# Nanobody variants against a DUF4926 domain-containing protein

How can a binder cover a patch of strands and loops where oily, polar and charged groups lie side by side? Burying hydrocarbon is favorable, but stripping water from a polar group has a cost. A nanobody faces this problem on the DUF4926 domain-containing protein from Pseudomonadota.

Target sequence: MDEYSKLEKYIVASDVSSVRDGIGVEVYSGKDMLLEIFRDDTKKVREVTLYKKELDLELVEQAIAIFKKEIPWEFQE

Starting nanobody: QLQLVESGGGLVQAGGSMRLSCAASRNITDYIVGWHRQAPGKQRELVAKILEELIIYADSVKGRFTISRDNTKNTVYLQMNSLKVEDTAVYYCAASLHYSRHYYWGQGTQVTVSS

All structures and binding outcomes here are predictions, with no affinity measurements behind them. Each variant is made from the best design so far, called the parent. Numbering is sequential along each chain and follows no antibody scheme.

## I55T/I56H/S96T/S100T

What happens when two CDR2 isoleucines turn polar and two CDR3 serines become threonines? I55T/I56H/S96T/S100T ranks better and becomes the parent. The start has no reliable pose, but now His56 rests against target Met33 and Tyr51, and Thr55 grazes target Tyr28 and Lys31. Thr100 makes a backbone hydrogen bond to target Ser14, which Thr96 brushes. No single mutation can take the credit.

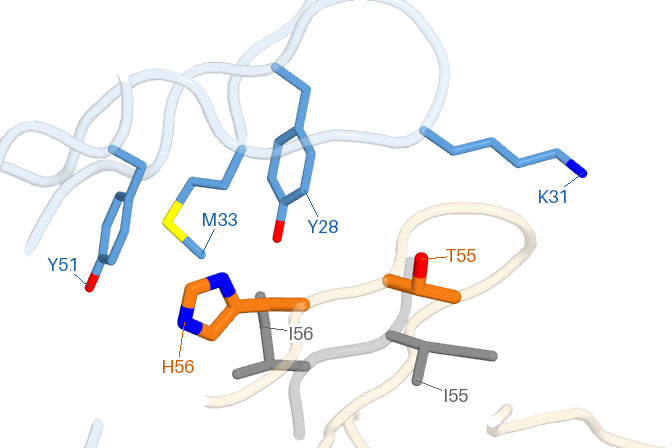
I56H and I55T beside target Tyr28, Lys31, Met33 and Tyr51, with old side chains gray, new ones orange and target residues blue. Here and below, any dashes link polar atoms that lie close in one sampled model; the text follows the consensus of the predictions, so the two can differ.

## H98L

How does leucine compare with this CDR3 histidine? H98L is predicted to bind much more tightly and is kept. His98 hydrogen-bonds to the backbone of target Val12, whereas Leu98 packs against target Ile11, and binder Tyr99 gains a backbone-to-backbone hydrogen bond with Val12. Nonpolar packing and main-chain pairing plausibly outweigh the lost bond.

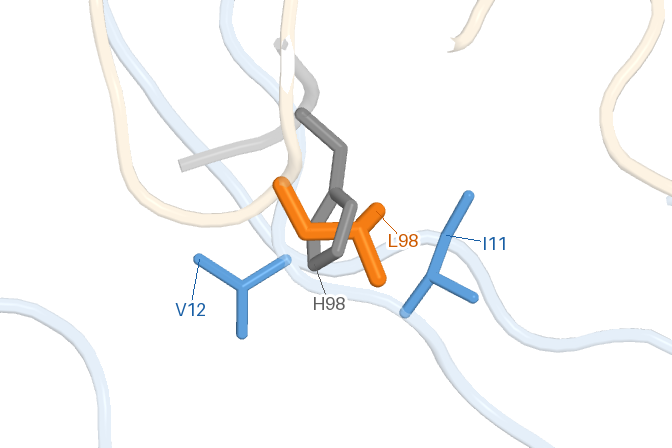
H98L with target Ile11 and Val12.

## H56L

What does the same exchange do in CDR2? H56L ranks far worse. Leu56 keeps histidine's contact with target Met33 but loses target Tyr51. Binder Thr55 also loses its backbone bond to target Lys31, while framework Gln43 gains contact with target Ser18. A flat, polar ring may fit here better than a branched hydrocarbon.

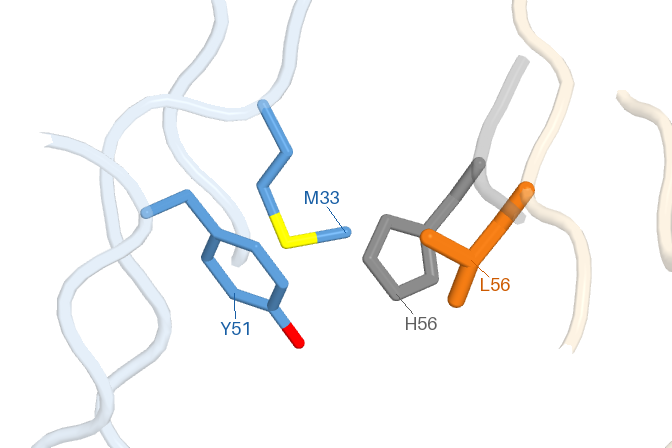
H56L with target Met33 and Tyr51.

## T96F

Does an aromatic ring suit this early CDR3 position? With T96F, predicted binding is greatly reduced. Thr96 only brushes target Ser14, yet the variant has no dependable pose. There may be too little room for phenylalanine.

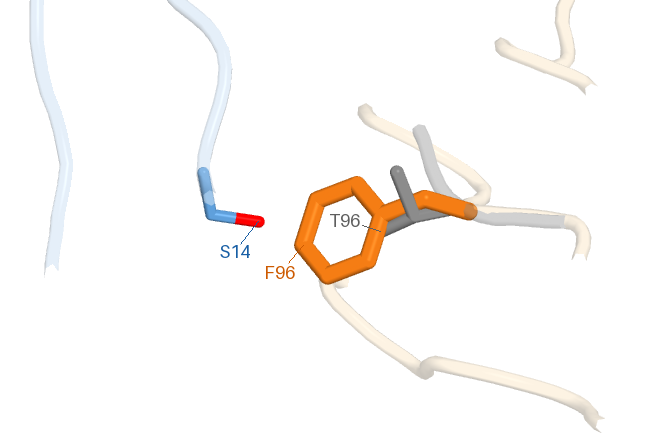
T96F, overlaid on the parent's pose, near target Ser14.

## Y99W

What follows from enlarging a CDR3 aromatic? Y99W is far less likely to bind, by the model. Tyr99 pairs its backbone with target Val12 and packs against that residue and target Glu70. With tryptophan, no convincing complex forms, perhaps because the larger ring fits poorly.

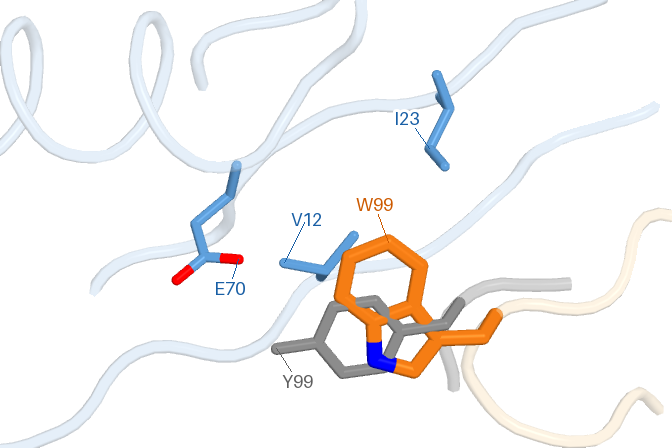
Y99W with target Val12, Ile23 and Glu70.

## K49Y

How does tyrosine fare in place of a CDR2 lysine? K49Y is far inferior by the score. Lys49 forms a salt bridge with target Glu26, which neutral tyrosine cannot reproduce. That loss may be why the variant cannot be placed reliably.

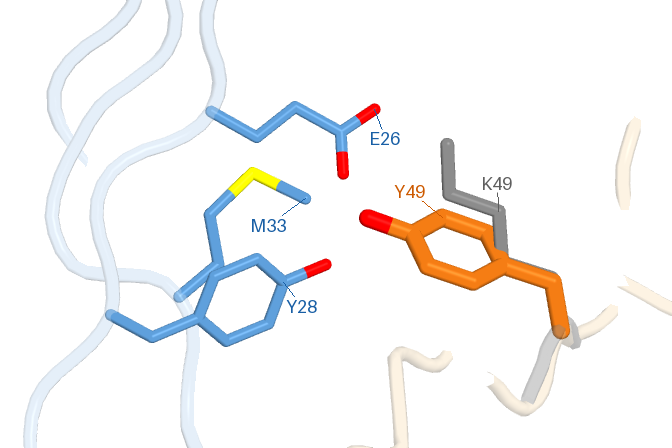
K49Y, overlaid on the parent's pose, near target Glu26, Tyr28 and Met33.

## R101H

What if the CDR3 arginine becomes histidine? R101H ranks far worse. Arg101 packs against target Ser14 and Gly22 and forms salt bridges with target Asp21 and Asp41, despite the like charge of target Arg39 nearby. Shorter and mostly neutral, histidine probably cannot serve these acids, and the pose becomes uncertain.

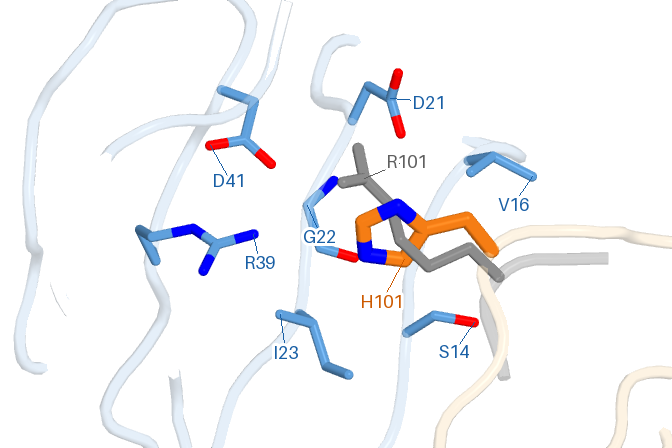
R101H with target Ser14, Asp21, Gly22, Arg39 and Asp41.

## L51Y

How does tyrosine fare in place of a CDR2 leucine? L51Y improves predicted binding and is carried forward. Both side chains lie against target Ile11. The ring may cover it more fully, but the contacts alone do not explain the gain.

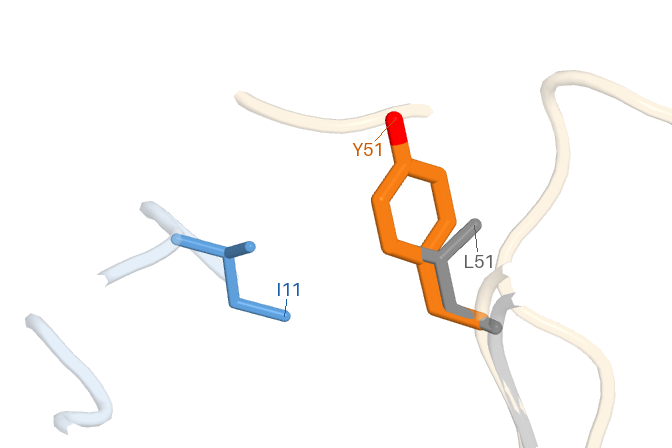
L51Y with target Ile11.

## L98F

What about a ring in place of the CDR3 leucine? L98F is predicted to bind much more weakly. Leu98 also contacts target Ile11, but phenylalanine leaves no credible pose. Its rigid bulk may be hard to accommodate, so positions touching the same target residue need not share preferences.

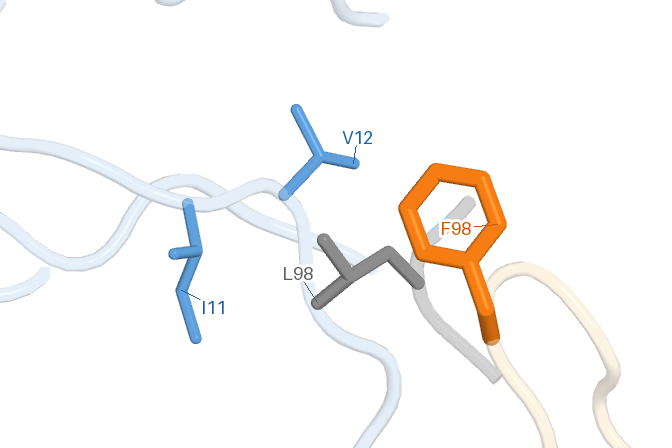
L98F with target Ile11 and Val12.

## K49Y on the L51Y parent

How does K49Y behave with tyrosine now at binder position 51? It again ranks far worse. The bridge from Lys49 to target Glu26 is forfeited and the pose is unresolved, strengthening the inference that this charge pair matters.

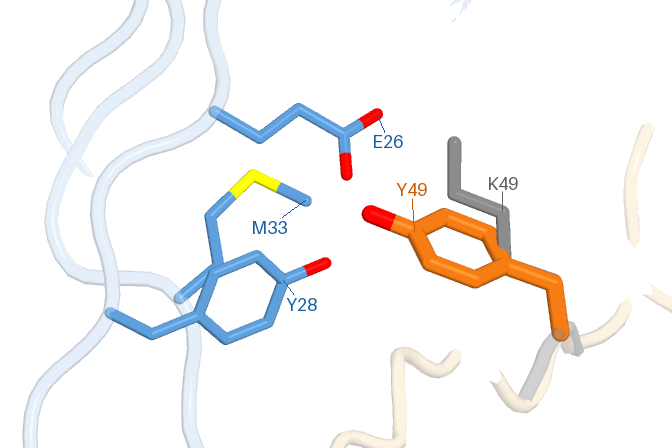
K49Y, overlaid on this parent's pose, near target Glu26, Tyr28 and Met33.

## Y99S

What if binder Tyr99 keeps a hydroxyl but sheds its ring? Y99S sharply reduces predicted binding. Backbone pairing with target Val12 and packing against Val12 and Glu70 give way to glancing contacts with target Val12, Ala13 and Ile23. Binder Ile32 also loses its packing against target Ala13, as do Arg101 and Tyr103 against target Ser14. The ring seems to help seat the surrounding loops.

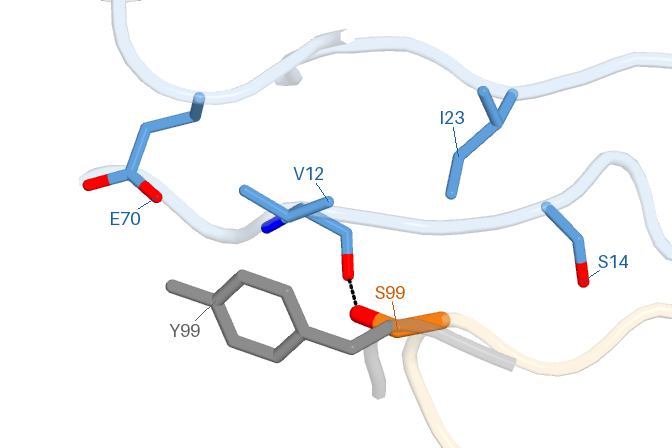
Y99S with target Val12, Ser14, Ile23 and Glu70.

## H56L on the L51Y parent

Where does H56L rank in this background? It is again far inferior by the score. This time leucine retains histidine's packing against both target Met33 and target Tyr51, so lost contacts cannot explain both results. Histidine's shape or polarity may be what counts.

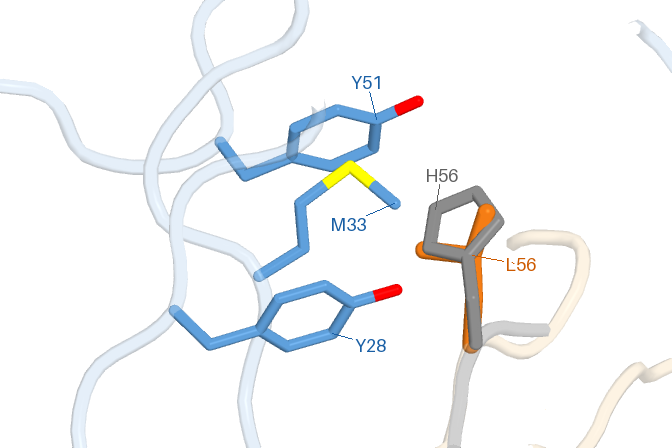
H56L with target Tyr28, Met33 and Tyr51.

## R101D

What does reversing a CDR3 charge do? R101D is predicted to bind more weakly. Arginine's bridges to target Asp21 and Asp41 vanish, and Asp101 only skims target Ser14 and Val16. A new salt bridge between binder Glu53 and target Lys9 may cushion the loss, which is milder than with histidine.

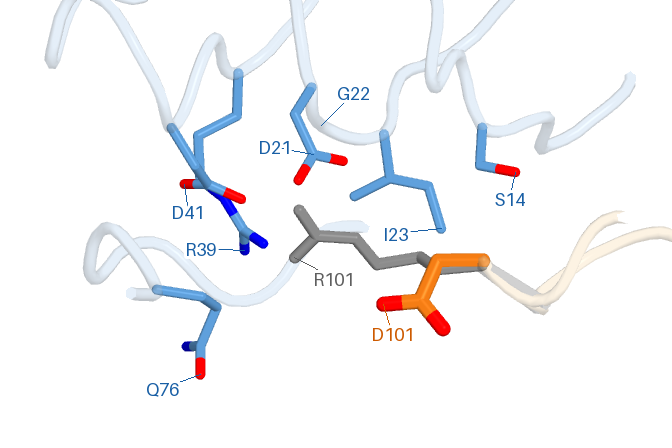
R101D with target Ser14, Asp21, Gly22, Arg39 and Asp41.

## I32Y/E53Q/L54Q/Y103T

What comes of changing all three CDRs together? I32Y/E53Q/L54Q/Y103T is far less likely to bind, by the model, and has no trustworthy pose. In the parent, Ile32 meets target Ala13, Glu53 grazes target Lys31, and Leu54 lies against target Lys9 and Tyr28. Tyr103 hydrogen-bonds to target Ser14 and packs against it and Val16. The blame cannot be divided among these mutations.

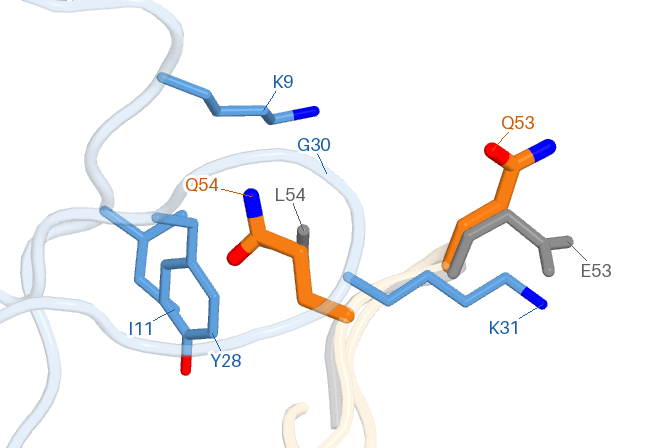
L54Q and E53Q, overlaid on the parent's pose, near target Lys9, Tyr28 and Lys31.

## T55I/T100S/R101I/Y103H

How does one CDR2 mutation combine with three in CDR3? T55I/T100S/R101I/Y103H ranks worse. Ile55 and Ser100 preserve the backbone bonds to target Lys31 and Ser14, and His103 still reaches target Ser14 and Val16. Ile101 trades arginine's salt bridges for faint contacts, a plausible cause that is not isolated here. New links from binder Glu53 to target Lys9 and binder Tyr99 to target Glu70 apparently do not compensate.

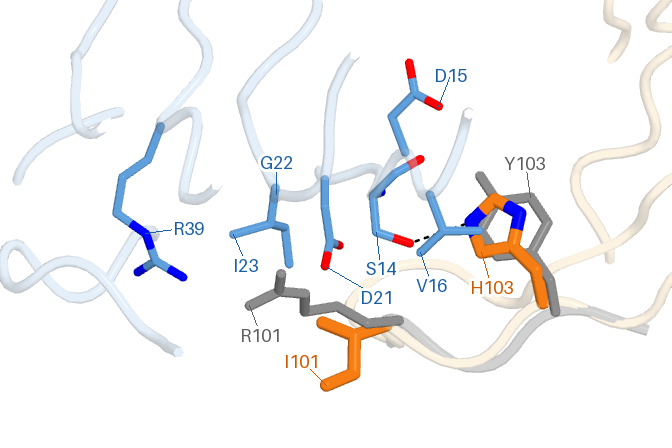
R101I and Y103H with target Ser14, Val16, Asp21, Gly22 and Ile23.

## L98Q

How does an amide compare with leucine in CDR3? L98Q is superior by the score and becomes the parent. Gln98 keeps the packing against target Ile11, extends it to Val12 and hydrogen-bonds to that valine's backbone. Binder Tyr99 gains a hydrogen bond to target Glu70. Flexible glutamine seems to unite histidine's hydrogen bonding with leucine's packing.

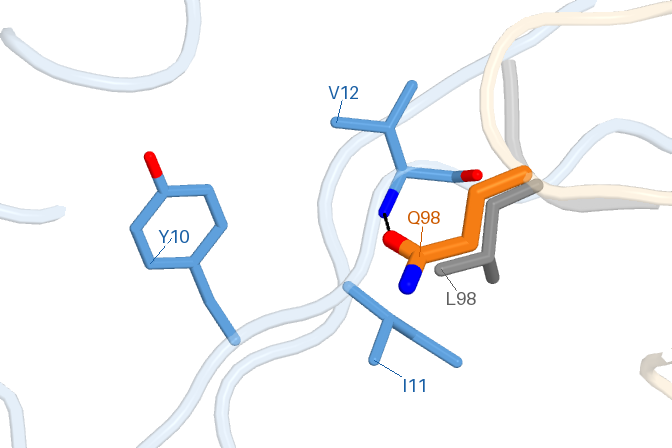
L98Q with target Tyr10, Ile11 and Val12.

## T55W/H56M/Y99W/Y103V

What if CDR2 and CDR3 both become more hydrophobic? With T55W/H56M/Y99W/Y103V, predicted binding is greatly reduced. Trp55 touches target Lys31 without the former backbone bond, while Met56 retains histidine's packing partners. Trp99 keeps its pairing with target Val12 but loses Glu70, and Val103 keeps target Val16 but loses Ser14. Binder Arg101 also leaves that serine, although Thr96 gains a hydrogen bond to it and Trp105 meets target Val16. Lost polar contacts may explain the drop, but no mutation can be singled out.

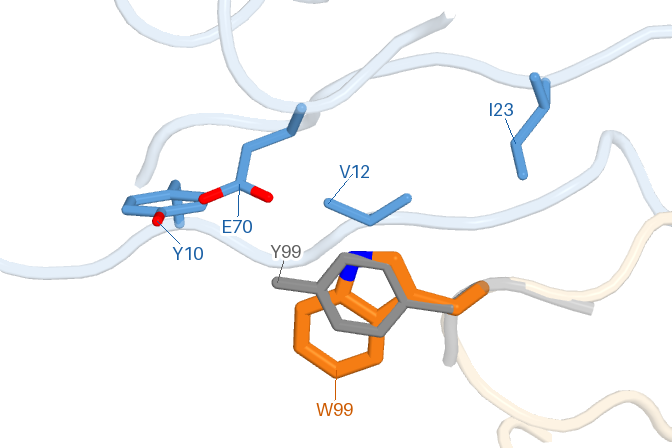
Y99W with target Tyr10, Val12, Ile23 and Glu70.

## What this target wants

The best design is the L98Q variant, which differs from the start by L51Y/I55T/I56H/S96T/H98Q/S100T. It ranks far better than the start, and its interface is predicted with confidence.

Final nanobody: QLQLVESGGGLVQAGGSMRLSCAASRNITDYIVGWHRQAPGKQRELVAKIYEELTHYADSVKGRFTISRDNTKNTVYLQMNSLKVEDTAVYYCAATLQYTRHYYWGQGTQVTVSS

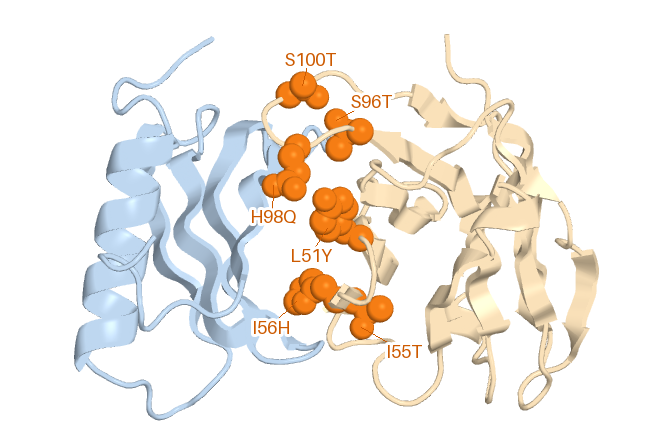
The whole final complex, with the target pale blue, the binder pale orange and side chains that differ from the start as orange spheres.

The predictions favor a CDR3 that both packs against and hydrogen-bonds to the target strand from Ile11 to Ser14. Glutamine does best of the residues tried at binder position 98, and tyrosine at 99, where both tryptophan and serine rank far worse. Arginine is preferred at 101, facing target Asp21 and Asp41. Binder Thr100 and Tyr103 add hydrogen bonds to target Ser14, though neither is tested alone.

In CDR2, the model favors Lys49 opposite target Glu26, tyrosine at 51 against target Ile11, and His56 against target Met33 and Tyr51. Binder Glu52 also forms a salt bridge with target Lys9, Leu54 rests on target Lys9 and Tyr28, and Thr55 pairs its backbone with target Lys31.

The predictions disfavor phenylalanine at binder positions 96 and 98, leucine at 56, and loss of the positive charge at 49 or 101. Extra bulk or hydrophobicity is no dependable gain on this surface, where the best-ranked design combines packing with matched charges and hydrogen bonds to the target's backbone.